What makes a nanobody bind this Flavobacterium tetratricopeptide repeat protein better?

The target is a tetratricopeptide repeat protein from Flavobacterium sp. LM5, possibly only one domain of it: MIQKLKYLLLLFFANSFLLFSATQSIDSISIYQEWSNYNTKINNYSKSVHFAKKALKYSQLSKNIEAQIEQNFLVGKLYFDLKNFTEASAYFEQSLQLSLGKASDLEK
The starting binder is a nanobody, numbered straight along the chain shown: EVQLQASGGGLVQAGGSLRLSCAASRSLTSFAAMGWYRQAPGKQRELVASIAIDGDTYYPDSVKGRFAISRDNAENTVYLQMNSLKPEDTAVYYCNTQKTASDQFWGQGTQVTVSS

Modelled complex:
Amino acid sequence: MIQKLKYLLLLFFANSFLLFSATQSIDSISIYQEWSNYNTKINNYSKSVHFAKKALKYSQLSKNIEAQIEQNFLVGKLYFDLKNFTEASAYFEQSLQLSLGKASDLEK
Amino acid sequence: EVQLQASGGGLVQAGGSLRLSCAASRSLTSFAAMGWYRQAPGKQRELVASIAIDGDTYYPDSVKGRFAISRDNAENTVYLQMNSLKPEDTAVYYCNTQKTASDQFWGQGTQVTVSS
């Protein structure tokens, strides 16, 4: 009985720690998106691209597939608006590949 | 709840310097970005300096080269060093922290007045 209670307490602490880790959420993605958008508004496209790629980097570090799909698409759109169709295509392709990988995993 | 205490404002002659401080009630590592904004009478609040958790900084052209943002994580304090001050820098300065672009916390303003 005491041994089972110790295991239940450890599981409770482990779950609480995992919840705190999951809710220790700062969103660098949204901050760098904001900095990218501001630089687009003032026609500083060099910095706009730079910060858009930082937002993408943090989506990759977070291992959040939904965020990676979205950020690859947004970088692609930025390059498309700048008429850099080679780079735009590369980022759109990555977004598509991630989407297809997620769909394939769900079908298993 | 986050509380931010800004200080260091005052009256200074053009060409002078001031250092603003913003003490946070929580660890600065709990935020994605920290920054300083200013608002002059009749104008919209505008960003003056921002520092991301990874150390990247951003400044609008109007203050670039004159202002420097920094932080001391051990003291939970963000600083704004303002050099070569101009009368157009006269405003109420606010510190801000962000967990996301939309989840923001604001301090009380501190008045900076630059005389010609």
No one has measured any of this binding: the structures and the outcomes below are all computed predictions.

With the starting nanobody as the baseline, A32→F/A101→N is predicted to lower affinity for the target, so the baseline stays. A32, in CDR1, makes only slight contact with the target's I26, D27, S28 and I31. A101, in CDR3, packs against S30 and E34, and its backbone hydrogen-bonds to S30. The mutant has no reliable modelled pose, so its new contacts can't be read. Both new side chains are larger than alanine and may crowd the site, but the pair doesn't show which one matters.

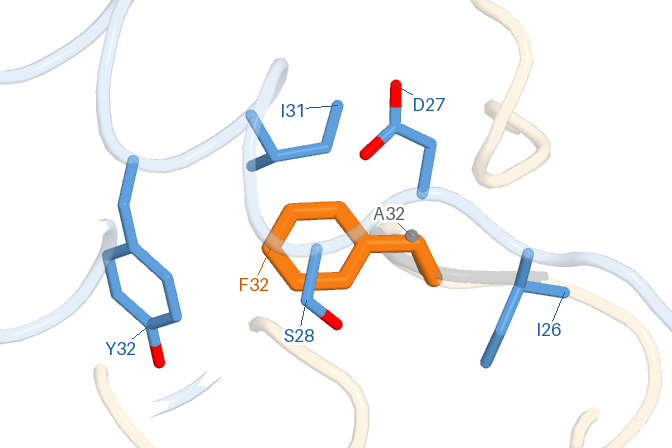
A32→F, with the old side chain gray, the new one orange and target residues I26, D27, S28, I31 and Y32 blue, the mutant laid onto the earlier design's pose. Each close-up shows one of several predicted models, with close polar atoms joined by dashes; a bond that most other predictions lack is treated as absent in the text.

The sequence containing K99→L is predicted to bind the target more loosely, and the baseline is unchanged. K99 sits in CDR3, where its backbone hydrogen-bonds with the backbone of the target's D27. The mutant's pose is too uncertain to say whether that bond survives. Since the listed contact runs through the backbone, the swap of side chain doesn't obviously explain the loss.

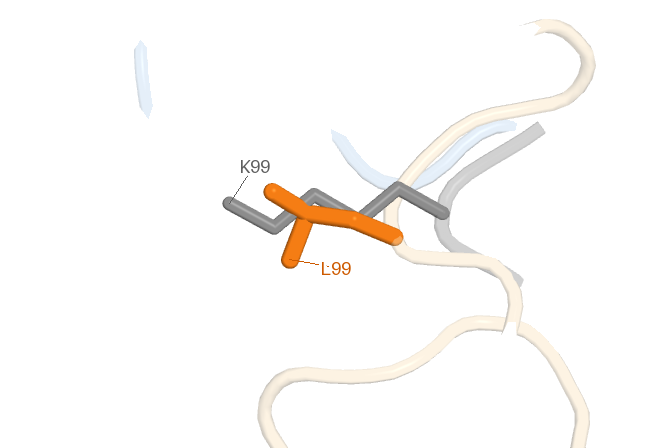
K99→L laid onto the earlier design's pose, with no target residue close enough to be drawn.

Next, K99→W at the same CDR3 position. Predicted outcome: loss of affinity, with the baseline kept. The starting point is again K99's backbone bond with D27, and again the mutant gives no dependable pose. Tryptophan is much bulkier than lysine and could disturb the loop, but that is a guess; the contacts themselves don't settle it.

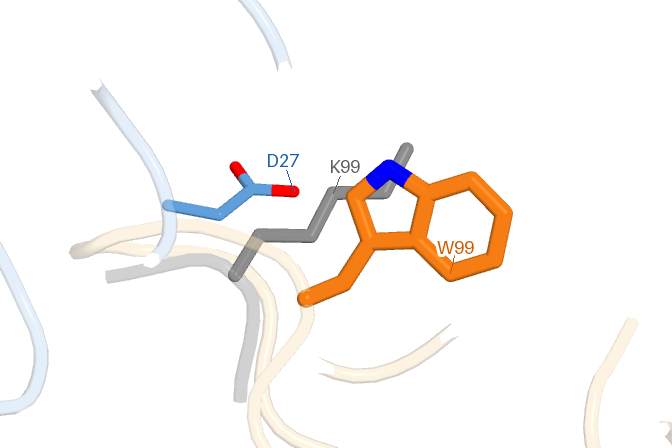
K99→W beside the target's D27.

With the same baseline, T29→V/A101→Y is predicted to lower affinity for the target, and it isn't carried forward. T29, in CDR1, only grazes the target's I26. A101 has the larger role, packing on S30 and E34 and hydrogen-bonding to S30 through its backbone. No trustworthy pose comes out for the mutant. Tyrosine may be too big for the space alanine fills, though the two substitutions aren't separated here.

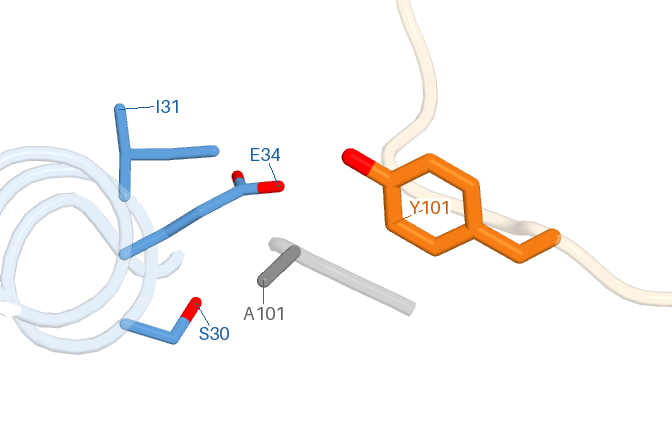
A101→Y near the target's S30, I31 and E34, laid onto the earlier design's pose.

The sequence containing Y58→W/A101→H is predicted to bind the target more loosely, so the baseline stands. The binder's Y58, in CDR2, packs against the target's W35, Y38 and F51, an aromatic patch. A101 keeps its CDR3 contacts with S30 and E34 in the baseline. The mutant's contacts can't be read with any confidence. Tryptophan is aromatic too, so the extra size of one or both new side chains is a more likely problem than lost aromatic character, but the pair hides which.

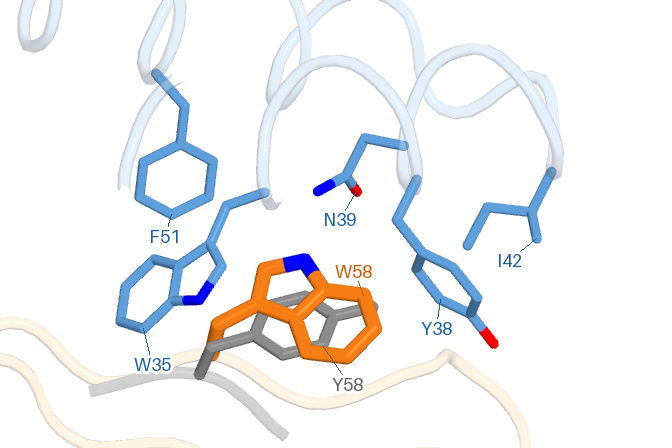
Y58→W among the target's W35, Y38, N39, I42 and F51.

Now T29→Y/Y58→D. Predicted outcome: loss of affinity, and the baseline doesn't move. T29 has little to lose, with only a slight touch on I26. Y58 gives up more: its ring lies against W35, Y38 and F51. Although the mutant has no clear pose, a charged aspartate is probably a poor partner for that largely aromatic surface. T29→Y came along with it, so the blame can't be pinned on position 58 alone.

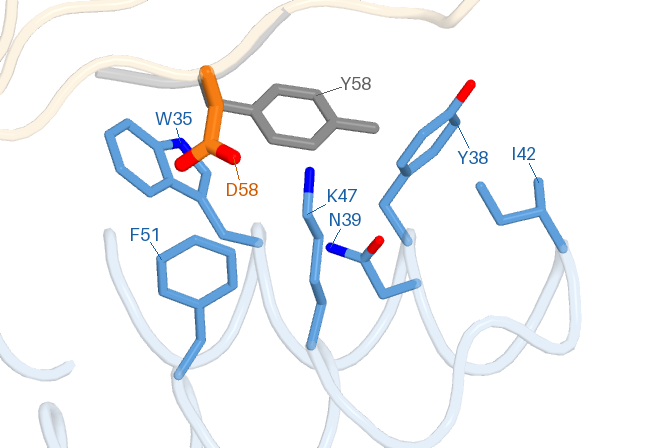
Y58→D near the target's W35, Y38, N39, I42, K47 and F51, laid onto the earlier design's pose.

Against the starting nanobody, Y58→F is predicted to raise affinity for the target, and this mutant becomes the new baseline. The only chemical change is the loss of tyrosine's hydroxyl. F58 still packs on the target's W35, Y38 and F51, while the binder's D54 no longer packs on the target's own Y58. The likely reason for the gain is that a purely nonpolar ring suits this patch better than one carrying a polar group.

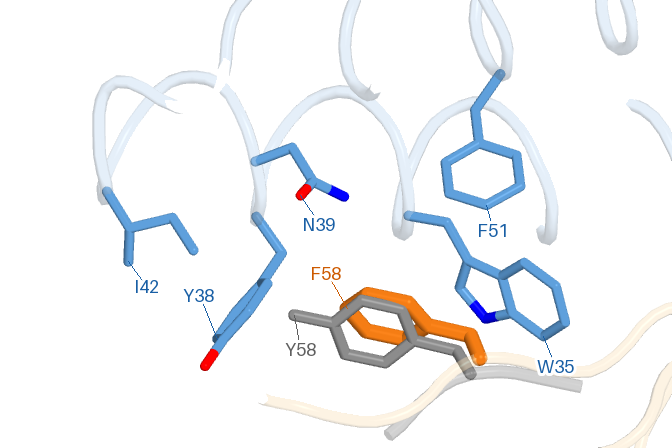
Y58→F against the target's W35, Y38, N39, I42 and F51.

The sequence containing F58→G/T100→H is predicted to bind the target far more loosely, so the F58 design remains the baseline. F58 supplies the packing on W35, Y38 and F51, and T100, in CDR3, packs on D27. The mutant's pose is unreliable. Glycine has no side chain to cover the aromatic patch, which probably hurts, but T100→H changes a second contact at the same time and its share is unknown.

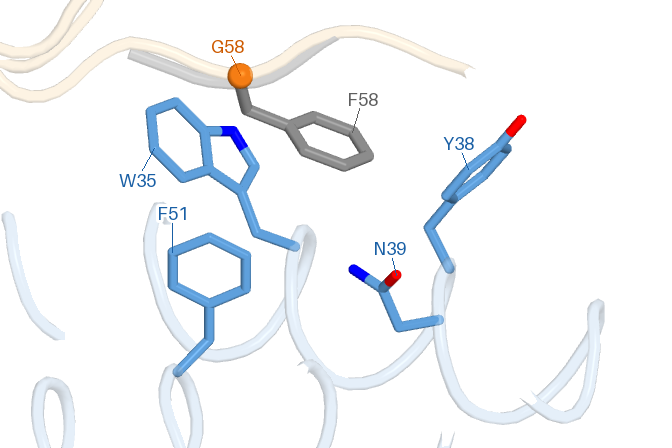
F58→G near the target's W35, Y38, N39 and F51, laid onto the earlier design's pose.

Then A32→Y, in CDR1. Predicted outcome: a large loss of affinity, with the baseline retained. In the current baseline A32 packs on the target's I31. The mutant has no pose worth reading. This time the substitution stands alone, so the loss belongs to position 32, and the plainest inference is that a large aromatic side chain doesn't fit where a small alanine does.

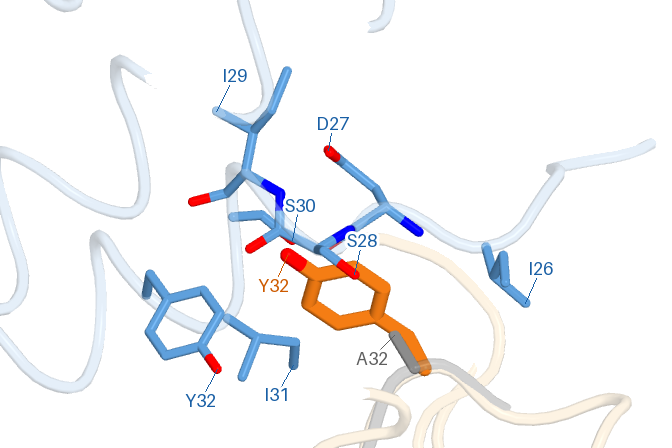
A32→Y near the target's I26, D27, S28, I29, S30, I31 and Y32, laid onto the earlier design's pose.

With the F58 design as the baseline, K99→L/T100→S is predicted to raise affinity for the target, and the pair is carried forward. Both key contacts persist: L99 keeps the backbone-to-backbone hydrogen bond with D27, and S100 still packs on D27. Elsewhere A52 gains packing on Y32, while A32 loses its packing on I31 and Q98 its hydrogen bond to E34. That mixed balance doesn't explain the gain. K99→L did poorly alone on the starting nanobody, so either T100→S or the F58 background may matter.

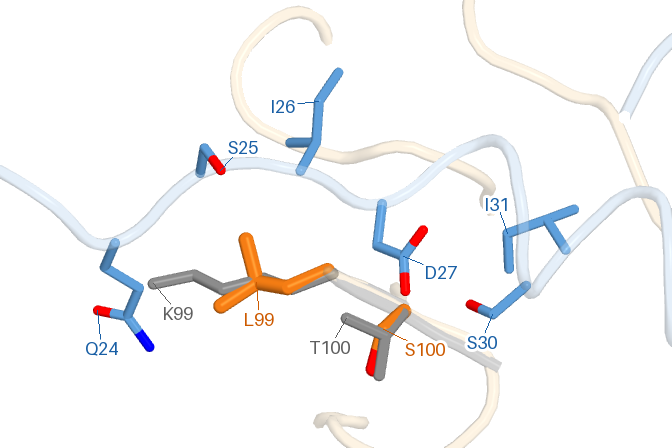
T100→S and K99→L near the target's Q24, S25, I26, D27, S30 and I31.

The sequence containing D56→A/F58→Y is predicted to bind the target far more loosely, and the baseline stays. Both positions are in CDR2. D56 has a salt bridge with the target's K54, plus a hydrogen bond to Y32 and packing on it; F58 packs on W35 and Y38. The mutant's pose is unclear. Alanine can't make the salt bridge, which may well cost something, but F58→Y could also be responsible.

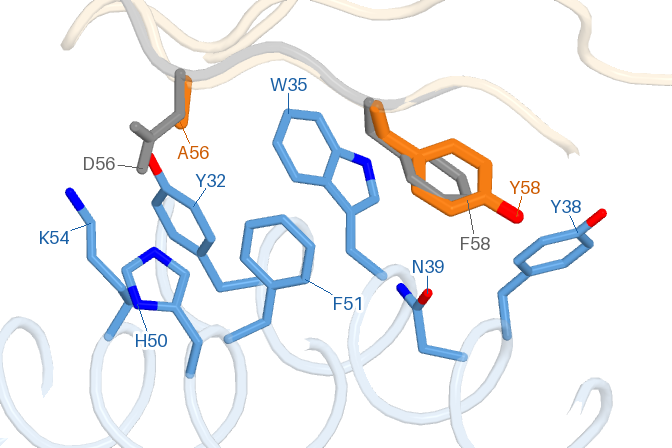
D56→A and F58→Y near the target's Y32, W35, Y38, N39, H50, F51 and K54, laid onto the earlier design's pose.

Here is F58→Y by itself. Predicted outcome: a large loss of affinity, and F58 stays in the baseline. It puts back the hydroxyl that Y58→F removed, at a spot where the ring packs on W35 and Y38. No dependable pose is available, but the result agrees with the earlier inference that a polar group is unwelcome here. It also means the previous pair says little about D56 itself.

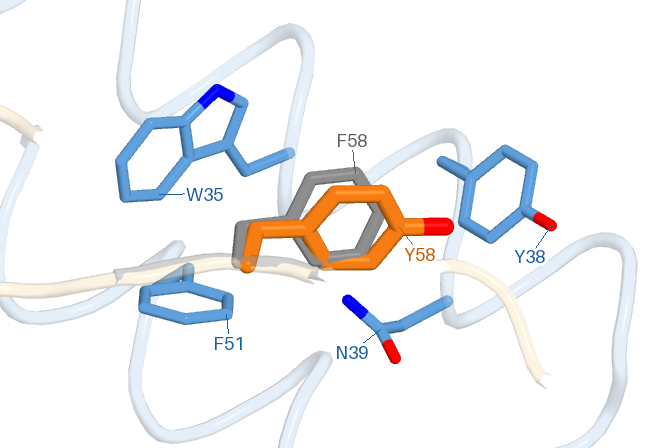
F58→Y near the target's W35, Y38, N39 and F51, laid onto the earlier design's pose.

Against the same baseline, A101→L is predicted to lower affinity for the target, so A101 is kept. This one is instructive because the mutant's contacts can be read. L101 packs on S30, I31 and E34, more than A101 does, but the backbone hydrogen bond to S30 is gone. The binder's K64 also moves out of its close, like-charged approach to the target's K47, which ought to help. Losing the hydrogen bond may outweigh the added packing.

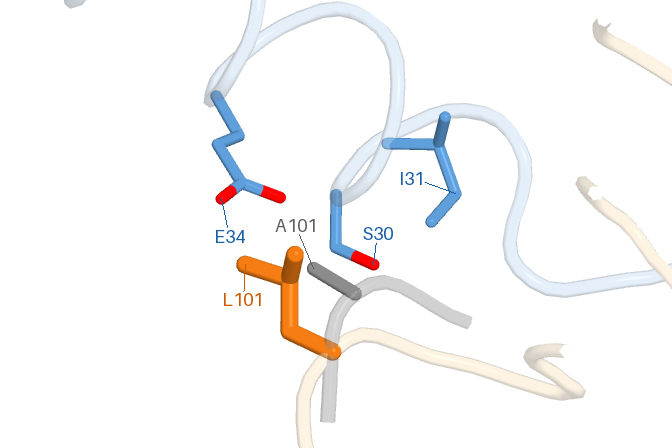
A101→L against the target's S30, I31 and E34.

The sequence containing F58→L/Q98→K is predicted to bind the target much more tightly, and it becomes the new baseline. In CDR2, L58 keeps the packing on W35 and Y38. In CDR3, K98 keeps Q98's packing on I31 and adds a salt bridge with E34. A32 also packs on I31 again, and D56 now packs on W35. The new pairing of opposite charges is a sensible explanation, but the two substitutions were never separated, so F58→L may contribute too.

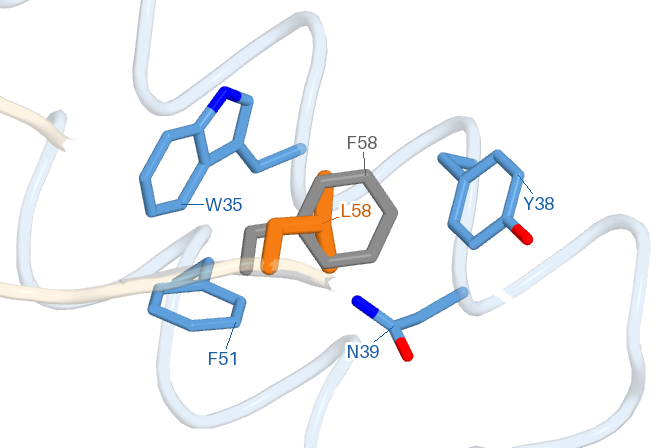
F58→L against the target's W35, Y38, N39 and F51.

Next comes A52→W, in CDR2. Predicted outcome: a large loss of affinity, and the baseline holds. A52 is a small residue packed against the target's Y32 and W35. The mutant's pose can't be trusted. Aromatic neighbors might seem to invite tryptophan, but its bulk probably doesn't fit in the space that alanine occupies.

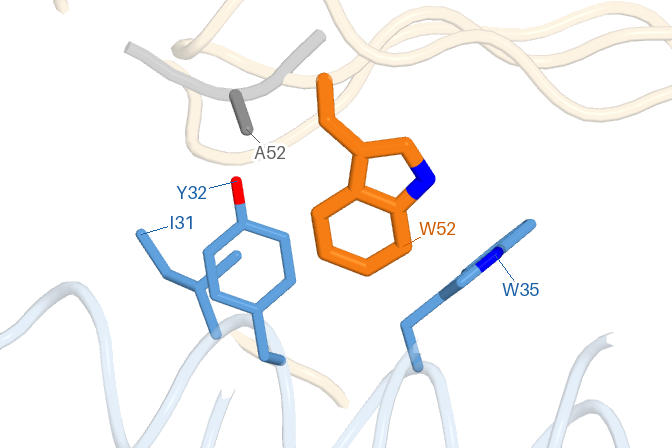
A52→W beside the target's I31, Y32 and W35.

With the L58/K98 design as the baseline, L58→M/L99→P is predicted to keep affinity for the target about level, so the baseline isn't replaced. M58 packs on W35 and Y38 just as L58 does, and P99 keeps the backbone hydrogen bond with D27. Methionine is another flexible, nonpolar side chain, which fits the lack of change, although two small opposing effects could also cancel.

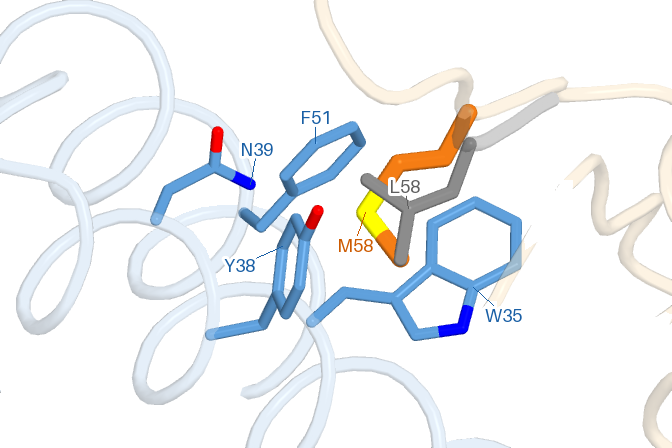
L58→M against the target's W35, Y38, N39 and F51.

The sequence containing F31→D is predicted to bind the target more loosely, and F31 stays. F31, in CDR1, has only a light touch on the target's I26, and D31 has no lasting contact at all. A32 picks up packing on D27, but L99 loses its backbone hydrogen bond with D27. An acidic side chain is a poor match for nonpolar I26, and the lost bond may add to the cost.

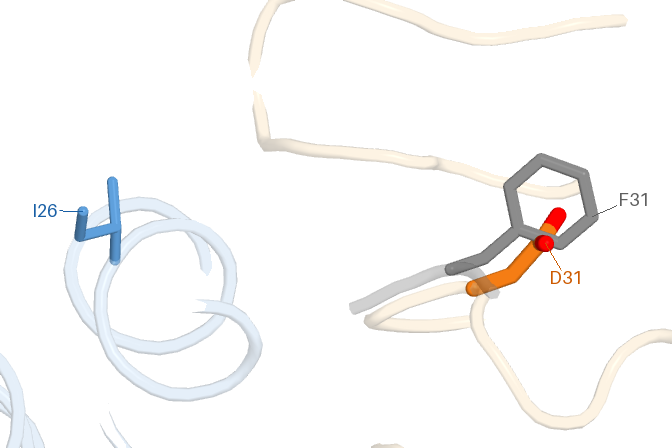
F31→D near the target's I26.

Now R26→Y/A101→G. Predicted outcome: loss of affinity, with no change of baseline. R26, in CDR1, makes slight contact with the target's Q24, which Y26 doesn't keep up. G101 still hydrogen-bonds to S30 through its backbone but no longer packs on S30 and E34. Losing alanine's small methyl group plausibly costs some packing, though R26→Y may share the blame.

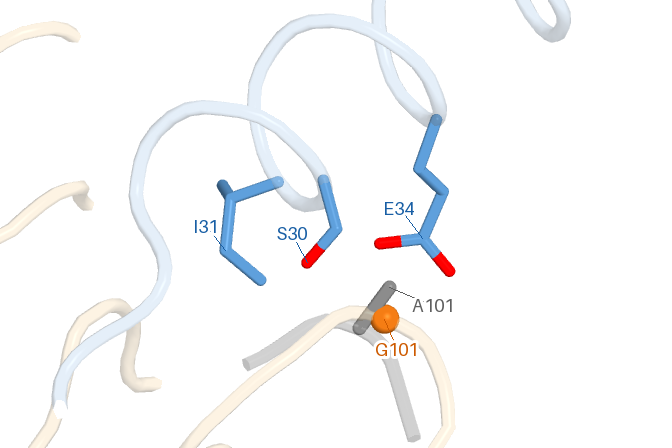
A101→G near the target's S30, I31 and E34.

With the same baseline, I51→P/L58→D is predicted to lower affinity for the target by a wide margin, so it is dropped. Both residues are in CDR2: I51 barely reaches W35, while L58 packs on W35 and Y38. The mutant has no solid pose. Putting a charge against the aromatic patch is a likely problem, as it was with Y58→D, but proline at 51 could also upset the loop.

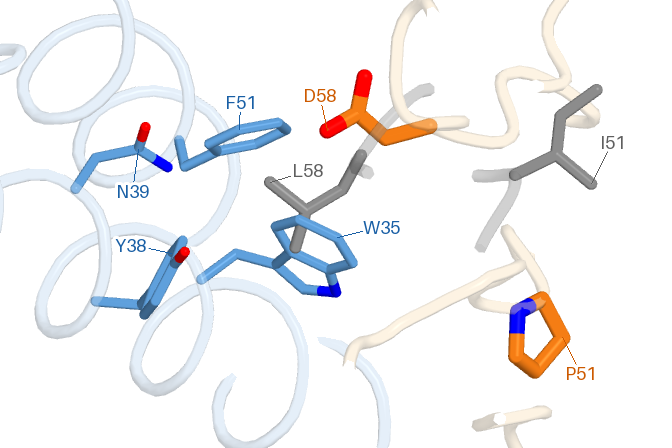
L58→D and I51→P near the target's W35, Y38, N39 and F51.

The overall best is therefore the F58→L/Q98→K mutant, which differs from the starting nanobody by Y58→L, Q98→K, K99→L and T100→S. It is predicted to bind far more tightly than the start, with moderate confidence in its modelled interface: EVQLQASGGGLVQAGGSLRLSCAASRSLTSFAAMGWYRQAPGKQRELVASIAIDGDTLYPDSVKGRFAISRDNAENTVYLQMNSLKPEDTAVYYCNTKLSASDQFWGQGTQVTVSS

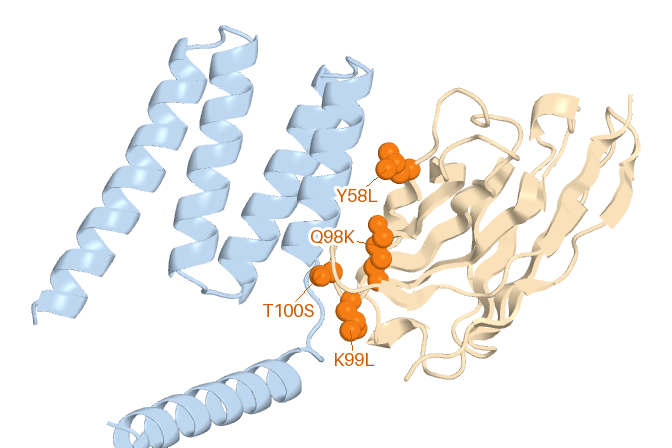
The whole final complex, target pale blue and binder pale orange, with the side chains that differ from the start as orange spheres.

So what does this target want from a binder? At position 58, facing W35 and Y38, the predictions favor a nonpolar side chain: phenylalanine beats tyrosine in both directions, and leucine and methionine look comparable. Avoid aspartate and glycine there, with the caveat that each was tried only alongside another substitution. Positions 32 and 52 favor staying small, since tyrosine at 32 and tryptophan at 52 each bring a large predicted loss alone.

Position 101 favors alanine. Leucine loses alone, and asparagine, tyrosine, histidine and glycine all lose in pairs. Keep its backbone hydrogen bond to S30 as well as its light packing. At 98, a lysine facing E34 looks promising, though its benefit isn't separated from that of leucine at 58. At 99 and 100, the backbone bond and the packing on D27 are worth keeping; leucine at 99 is favored only in the later background, together with serine at 100.

D54 and D56 both form salt bridges with the target's K54 and hydrogen bonds to Y32, so keeping those acids is the cautious choice, even though neither was tested alone. An acid at 31 is best avoided.